Engineer: The target is Immunity protein 50 from Bacillales: MFVMNLEDVNLEMDKINAYLRRCLWMDFEFCMMSAGQIVLSGSIDQSNEYAIDIVFDQPYFVSTLFLWHTDTSKVFIELASEDEEIEFNKKYRTEIGNYIFKINVEYFDRPPIFIAAKKISCIILDENPFREQ

The starting minibinder is: SQEFNPDAEPEIWTAKNGKEYPVWEFEDDDGNKAFFTYDKELGHLFFAGTDDKELAYEHLDEYIKEFLD

Predicted structure:
């Protein structure tokens, strides 16, 4: 079992959060899924190429929206709090080596986005998606 | 690895809340399994990565109870 260490997890999350803080907004969608990997892809609108991919490897549990708009003035992704982690692990009997990621969404009437997975990576496809035409 | 194919025929699962959900099973090249479903009305999906189908359904039921009911 190959588990990403916490330092590298934090580096990938910092990369994602720093990138998105530079954006005016980002629309994310659930782009790809297999048993060993999921990909969330962000773009500035449906007619543009993806600007960022967030890849989770060896997902254990995923609860997410298909498509959502992100308020980039707030932290986009973080590890679940200690209390949230304890509750999640108790409920779902989370396998050792999983990190519990929380993605903060604007929508108040929707379930929160939680992803339990062993690895996360950020692929920045467009460093400046808001460049003028 | 096997990617999600929306044209594949799902299994129909009746959750404890009485609602029917489509469920797709995936398997990667190493034999690891995962189960996917979604709630069409909320546009929200759920995934459980486990080899144990009964455990996967238990996880999906617990989430549905907490967040969708």
């Amino acid at each position: 079992m190959f588990v990403m260490n916490l330092e590298d997890v934090n580096l990938e999350m910092d990369k994602i959060n720093a990138y998105l803080r530079r954006c005016l907004w980002m629309d994310f969608e659930f782009c790809m899924m297999s048993a060993g990997q999921i990909v969330l892809s962000g773009s500035i609108d449906q007619s543009n190429e993806y600007a960022i991919d967030i890849v989770f490897d060896q997902p254990y549990f995923v609860s997410t929206l298909f498509l959502w708009h992100t308020d980039t003035s707030k932290v986009f992704i973080e590890l679940a709090s200690e209390d949230e982690e304890i509750e999640f692990n108790k409920k779902y009997r989370t396998e050792i080596g999983n990190y519990i990621f929380k993605i903060n969404v604007e929508y108040f009437d929707r379930p929160p986005i939680f992803i339990a997975a062993k690895k996360i990576s950020c692929i920045i496809l467009d460093e400046n998606p808001f460049r003028e035409q | 690895s096997q990617e999600f194919n929306p044209d594949a025929e799902p299994e129909i699962w009746t959750a404890k809340n009485g609602k029917e959900y489509p469920v797709w099973e995936f398997e990667d090249d190493d034999g690891n399994k995962a189960f996917f479903t979604y709630d069409k009305e909320l546009g929200h999906l759920f995934f459980a990565g486990t080899d144990d189908k009964e455990l996967a359904y238990e996880h999906l039921d617990e989430y549905i109870k907490e967040f969708l009911d």

Analyst: Nothing here is measured in a lab; the structures and the effect of each mutation are a model's predictions.

Engineer: What does H44Y do? On binder strand 4, H44 lies against target S63, T64, L65 and P111, hydrogen bonding to S63 and the T64 backbone.

Analyst: The design is about as likely to bind, by the model, so the start remains the current lead. Tyrosine still covers target S63 through L65 but hydrogen bonds to the P111 backbone instead, and binder Y63 loses its bond to target S63. The histidine's bonds seem replaceable.

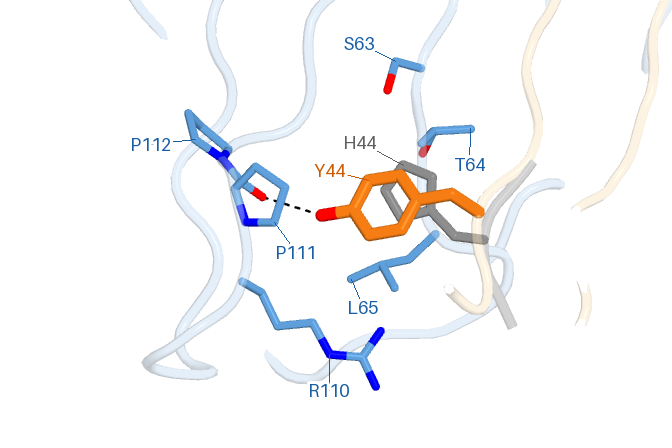
H44Y beside target S63, T64, L65 and P111, with the old side chain gray, the new one orange and target residues blue. Dashes in these pictures mark polar contacts in a single prediction; only those that persist from model to model count as bonds in the text.

Engineer: And F47L, on the same strand? F47 touches target M33, P59 and V62 and pairs backbones with V62.

Analyst: It is computed to be neutral and is not kept. Leucine loses target M33 and P59 but retains both packing and backbone pairing with V62, which may matter more than the ring's reach.

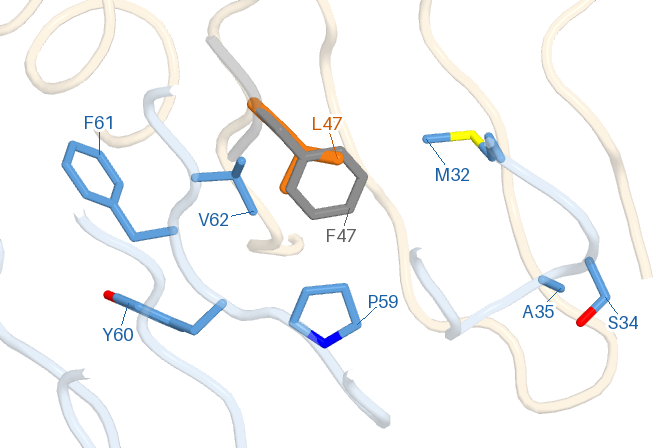
F47L with target P59, Y60, F61 and V62.

Engineer: Binder D28, on strand 2, rests against target A35. How does D28I fare?

Analyst: It is a poorer predicted binder, so aspartate stays. The model cannot place this design reliably, leaving its contacts unknown. Perhaps the position needs a small polar side chain.

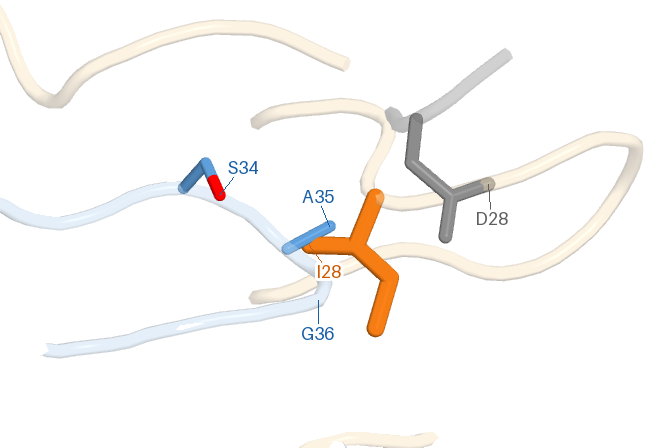
D28I laid onto the earlier design's pose, near target S34, A35 and G36.

Engineer: What about D28V, at that same contact with target A35?

Analyst: That design is far less likely to bind, by the model, and is dropped. Again there is no trustworthy arrangement to inspect. Valine is smaller than isoleucine, so bulk alone is an unlikely cause; both remove the carboxylate.

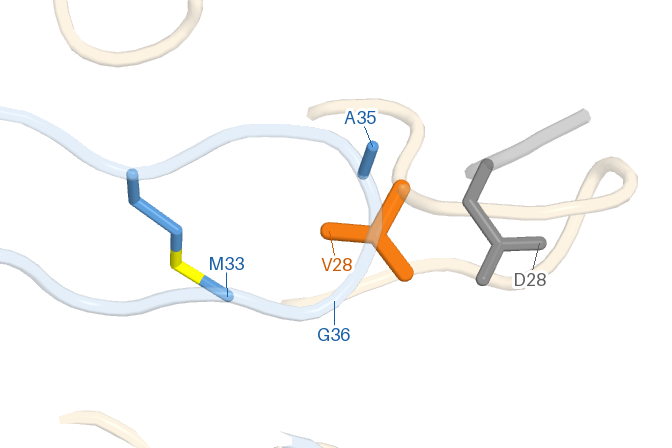
D28V with target M33, A35 and G36.

Engineer: On the binder's helix, F67 leans on target P111 and P112. What comes of F67A?

Analyst: Predicted binding is essentially unchanged, and the current lead stands. Alanine makes no lasting target contact, and binder Y63 loses its packing and hydrogen bond with target S63. Covering the two prolines appears optional.

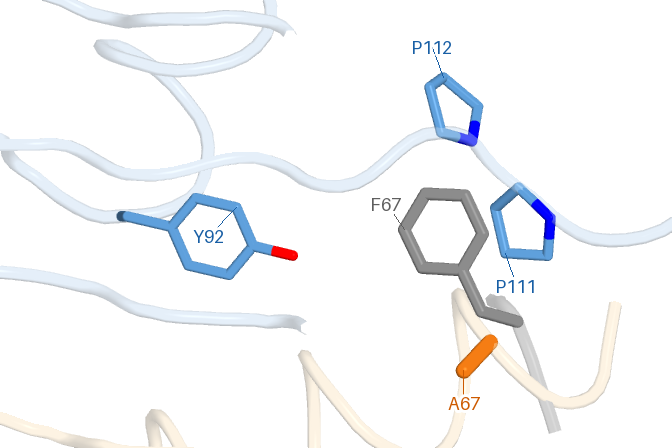
F67A near target Y92, P111 and P112.

Engineer: A helical turn away, binder Y63 meets target F61, S63 and Y92 and hydrogen bonds to that serine. What does Y63A do?

Analyst: It is expected to be a much stronger binder and becomes the current lead. Alanine touches only target F61, so added contacts cannot explain the gain. Possibly tyrosine crowds the space between helix and target, and a methyl group lets them settle together.

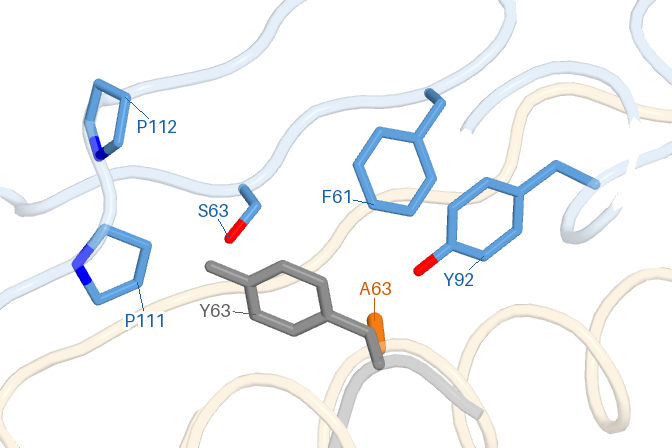
Y63A facing target F61, S63 and Y92.

Engineer: With Y63A in place, binder D28 touches target A35 and also hydrogen bonds to the G36 backbone. How about D28Y?

Analyst: The mutation is computed to be highly unfavorable and is discarded. Tyrosine still meets target A35 but lacks the G36 bond. Other contacts shift, with binder A34 leaving target A35 and binder F47 gaining target Y60 and F61. All three replacements suggest that this target loop suits a compact, polar hydrogen bond acceptor.

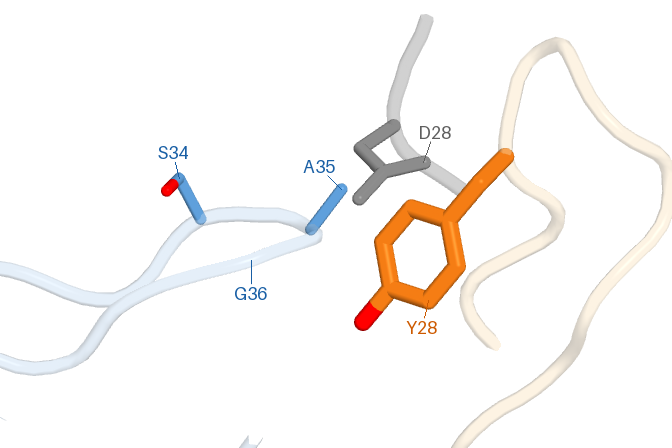
D28Y beside target S34, A35 and G36.

Engineer: What about L45M? This strand 4 leucine sits against target F30, T64 and F66, pairing backbones with T64.

Analyst: It is an equally good predicted binder, and leucine stays. Methionine reproduces all those contacts, so a similarly sized hydrophobic side chain seems sufficient.

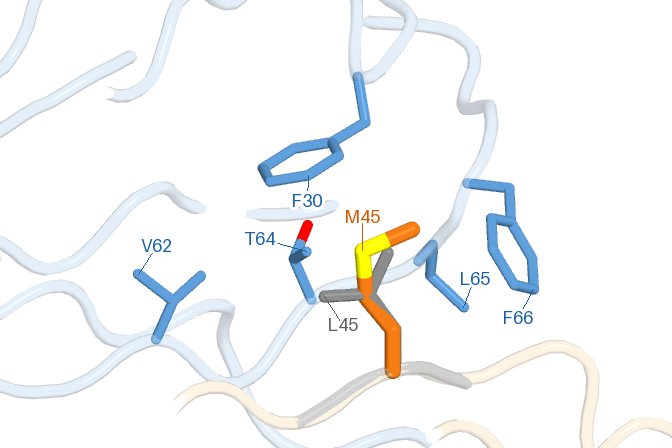
L45M among target F30, T64 and F66.

Engineer: On binder strand 3, F36 contacts target M33 and F66. What happens with F36V?

Analyst: This design is more likely to bind, by the model, so F36V joins Y63A in the current lead. Valine keeps only target M33, and binder F67 leaves target P111. However, binder L45 now reaches target M33, while binder N32 and F47 reach target A35. The smaller side chain, well suited to a strand, may let its neighbors close around that stretch.

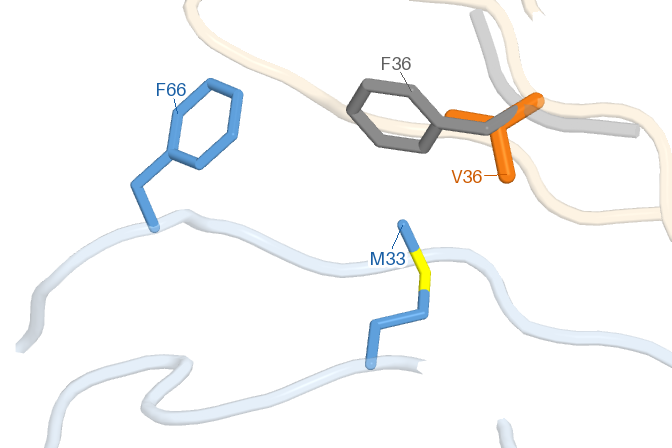
F36V with target M33 and F66.

Engineer: And F4Y? F4, in a loop near the binder's N terminus, lies on target M33 and shares a backbone hydrogen bond with it.

Analyst: The computed effect is neutral, leaving the current lead as it is. Tyrosine keeps both interactions, though binder F47 slips off target A35. The added hydroxyl appears to offer nothing.

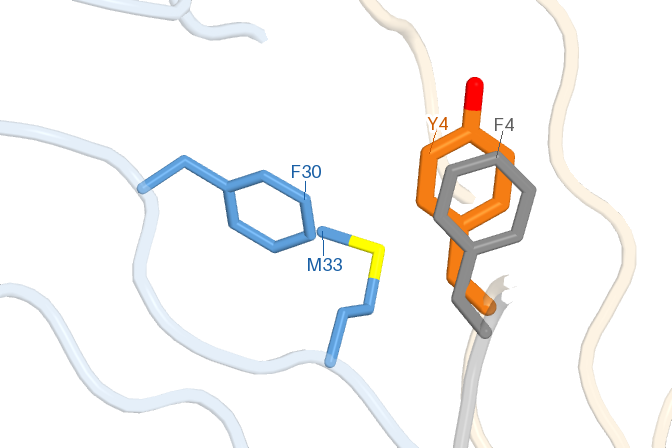
F4Y near target F30 and M33.

Engineer: Next door, binder E3 touches target M32. Does E3N matter?

Analyst: Expected binding is similar, and the mutation is not carried forward. Asparagine touches the same methionine, suggesting that the contact needs no negative charge.

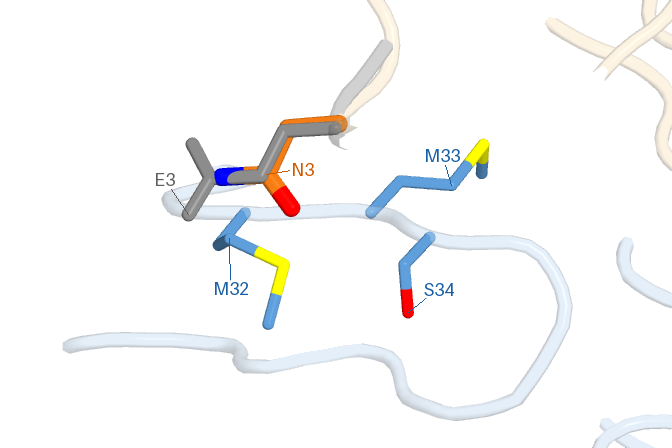
E3N alongside target M32, M33 and S34.

Engineer: Binder A34, on strand 3, faces target A35. How does A34L fare?

Analyst: It is expected to be a far weaker binder, so alanine stays. No dependable placement emerges from which to read new contacts. A plausible reason is that two alanines meeting closely leave no room for leucine.

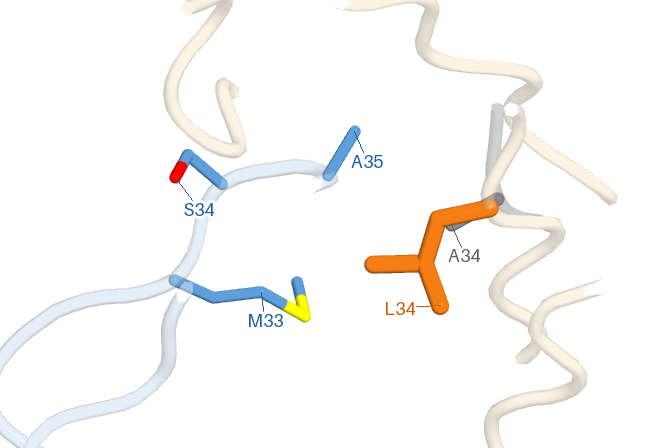
A34L opposite target M33, S34 and A35.

Engineer: On the helix, binder E66 forms a salt bridge with target K91. What does E66K do?

Analyst: The charge reversal is computed to be unfavorable and is left out. The new lysine bridges to target E87 but also sits near the positive K91. Binder L42 and F67 regain contacts with target R110 and P111, respectively, yet trading attraction for repulsion probably outweighs those additions.

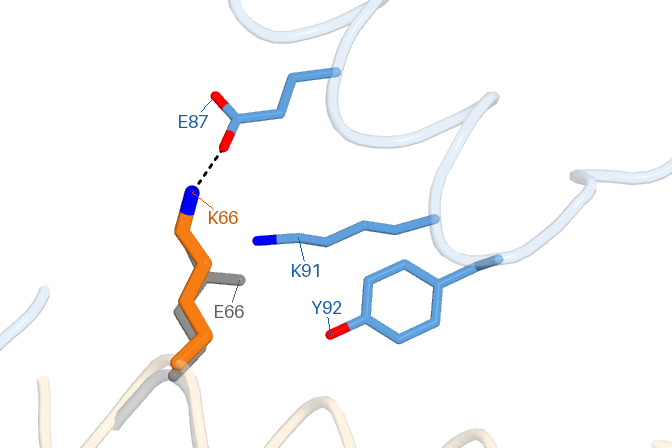
E66K with target E87, K91 and Y92.

Engineer: What about H59I? This helix histidine touches target Y60 and Y92 and hydrogen bonds to the Y92 backbone.

Analyst: It is a better predicted binder, and the current lead now carries H59I with F36V and Y63A. Isoleucine gives up target Y92 and lies against Y60 and F61, while binder L55 gains contact with target R93. A nonpolar side chain likely suits those aromatic rings well enough to repay the lost hydrogen bond.

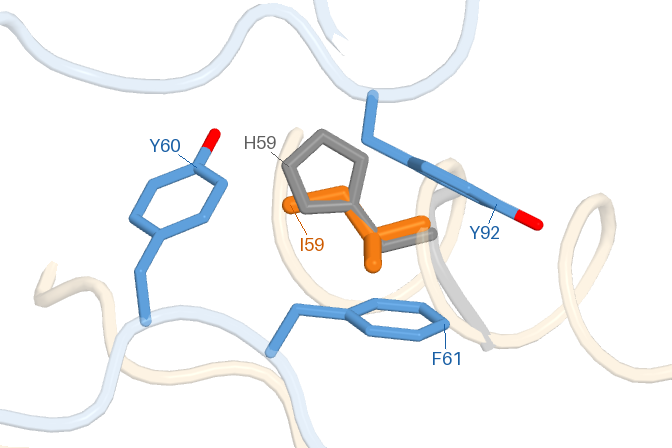
H59I beside target Y60, F61 and Y92.

Engineer: Its helix neighbor E58 makes a salt bridge to target R93. What follows from E58D?

Analyst: The design is no more or less likely to bind, by the model, and glutamate stays. Aspartate forms the same bridge, so the shorter acid apparently reaches far enough.

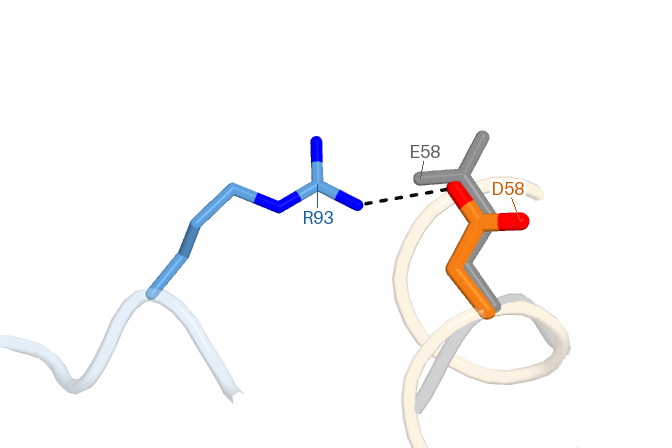
E58D with target R93.

Engineer: And K33V, on binder strand 3, where lysine only grazes target A35?

Analyst: Predicted binding holds level, so the current lead is unchanged. Valine makes equally faint contact, and the side chain probably contributes little to the interface.

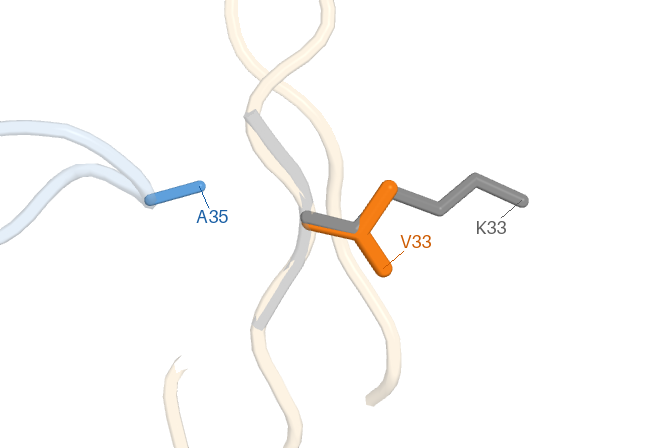
K33V near target A35.

Engineer: How about H44L? Binder H44 still covers target S63, T64 and L65, with hydrogen bonds to S63 and the T64 backbone.

Analyst: It is expected to bind about as well and is not adopted. Leucine touches target T64 and L65 without either bond. Binder F67 picks up target S63 and P112, binder F4 gains target F30, and binder V36 loses target M33. As with tyrosine, the histidine's bonds look dispensable.

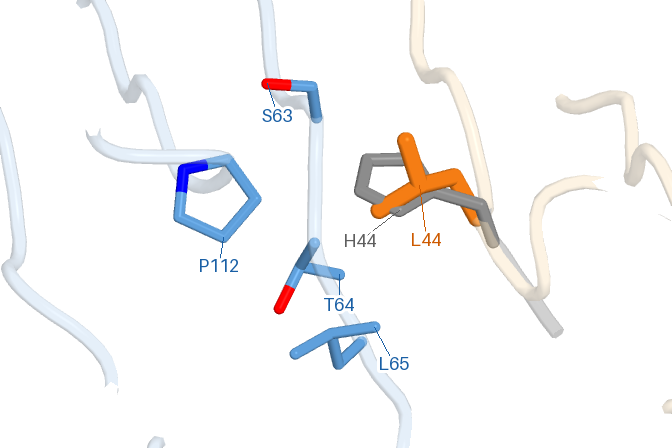
H44L with target S63, T64, L65 and P112.

Engineer: Which design comes out best overall?

Analyst: The one combining F36V, H59I and Y63A, a far better predicted binder than the start, with a confidently modelled interface: SQEFNPDAEPEIWTAKNGKEYPVWEFEDDDGNKAFVTYDKELGHLFFAGTDDKELAYEILDEAIKEFLD

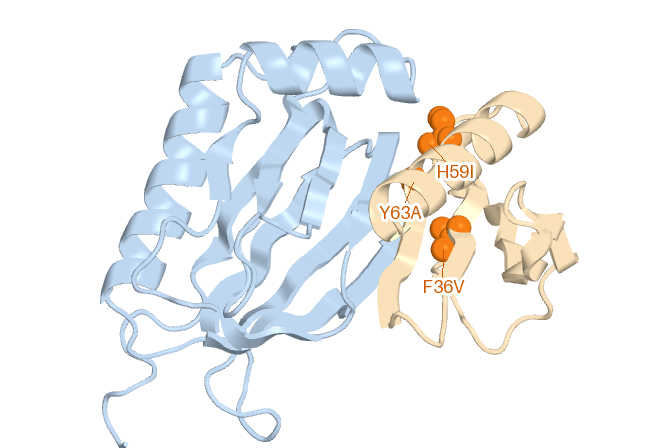
The whole final complex, with the target pale blue, the binder pale orange and the side chains changed by F36V, H59I and Y63A as orange spheres.

Engineer: So what does this target want from a binder?

Analyst: The predictions favor a strand laid along the target's own, with binder L45, F47 and G49 pairing backbones with target T64, V62 and Y60. Hydrophobic side chains at binder 45 and 47 cover that surface, with some freedom of shape. Around target M33 and A35, they favor compact binder residues: valine at 36, alanine at 34 and aspartate at 28, which can accept a hydrogen bond from the target's G36 backbone.

On the binder's helix, they favor alanine at 63 and isoleucine at 59 against the target's aromatic Y60 and F61 patch, plus glutamate at 66 opposite target K91. Either acid at binder 58 serves target R93, and binder positions 3, 4, 33, 44 and 67 tolerate the mutations tried. The things to avoid, by the model, are hydrophobic or aromatic replacements for binder D28, bulk at 34, the large starting rings at 36 and 63, and a positive charge beside target K91.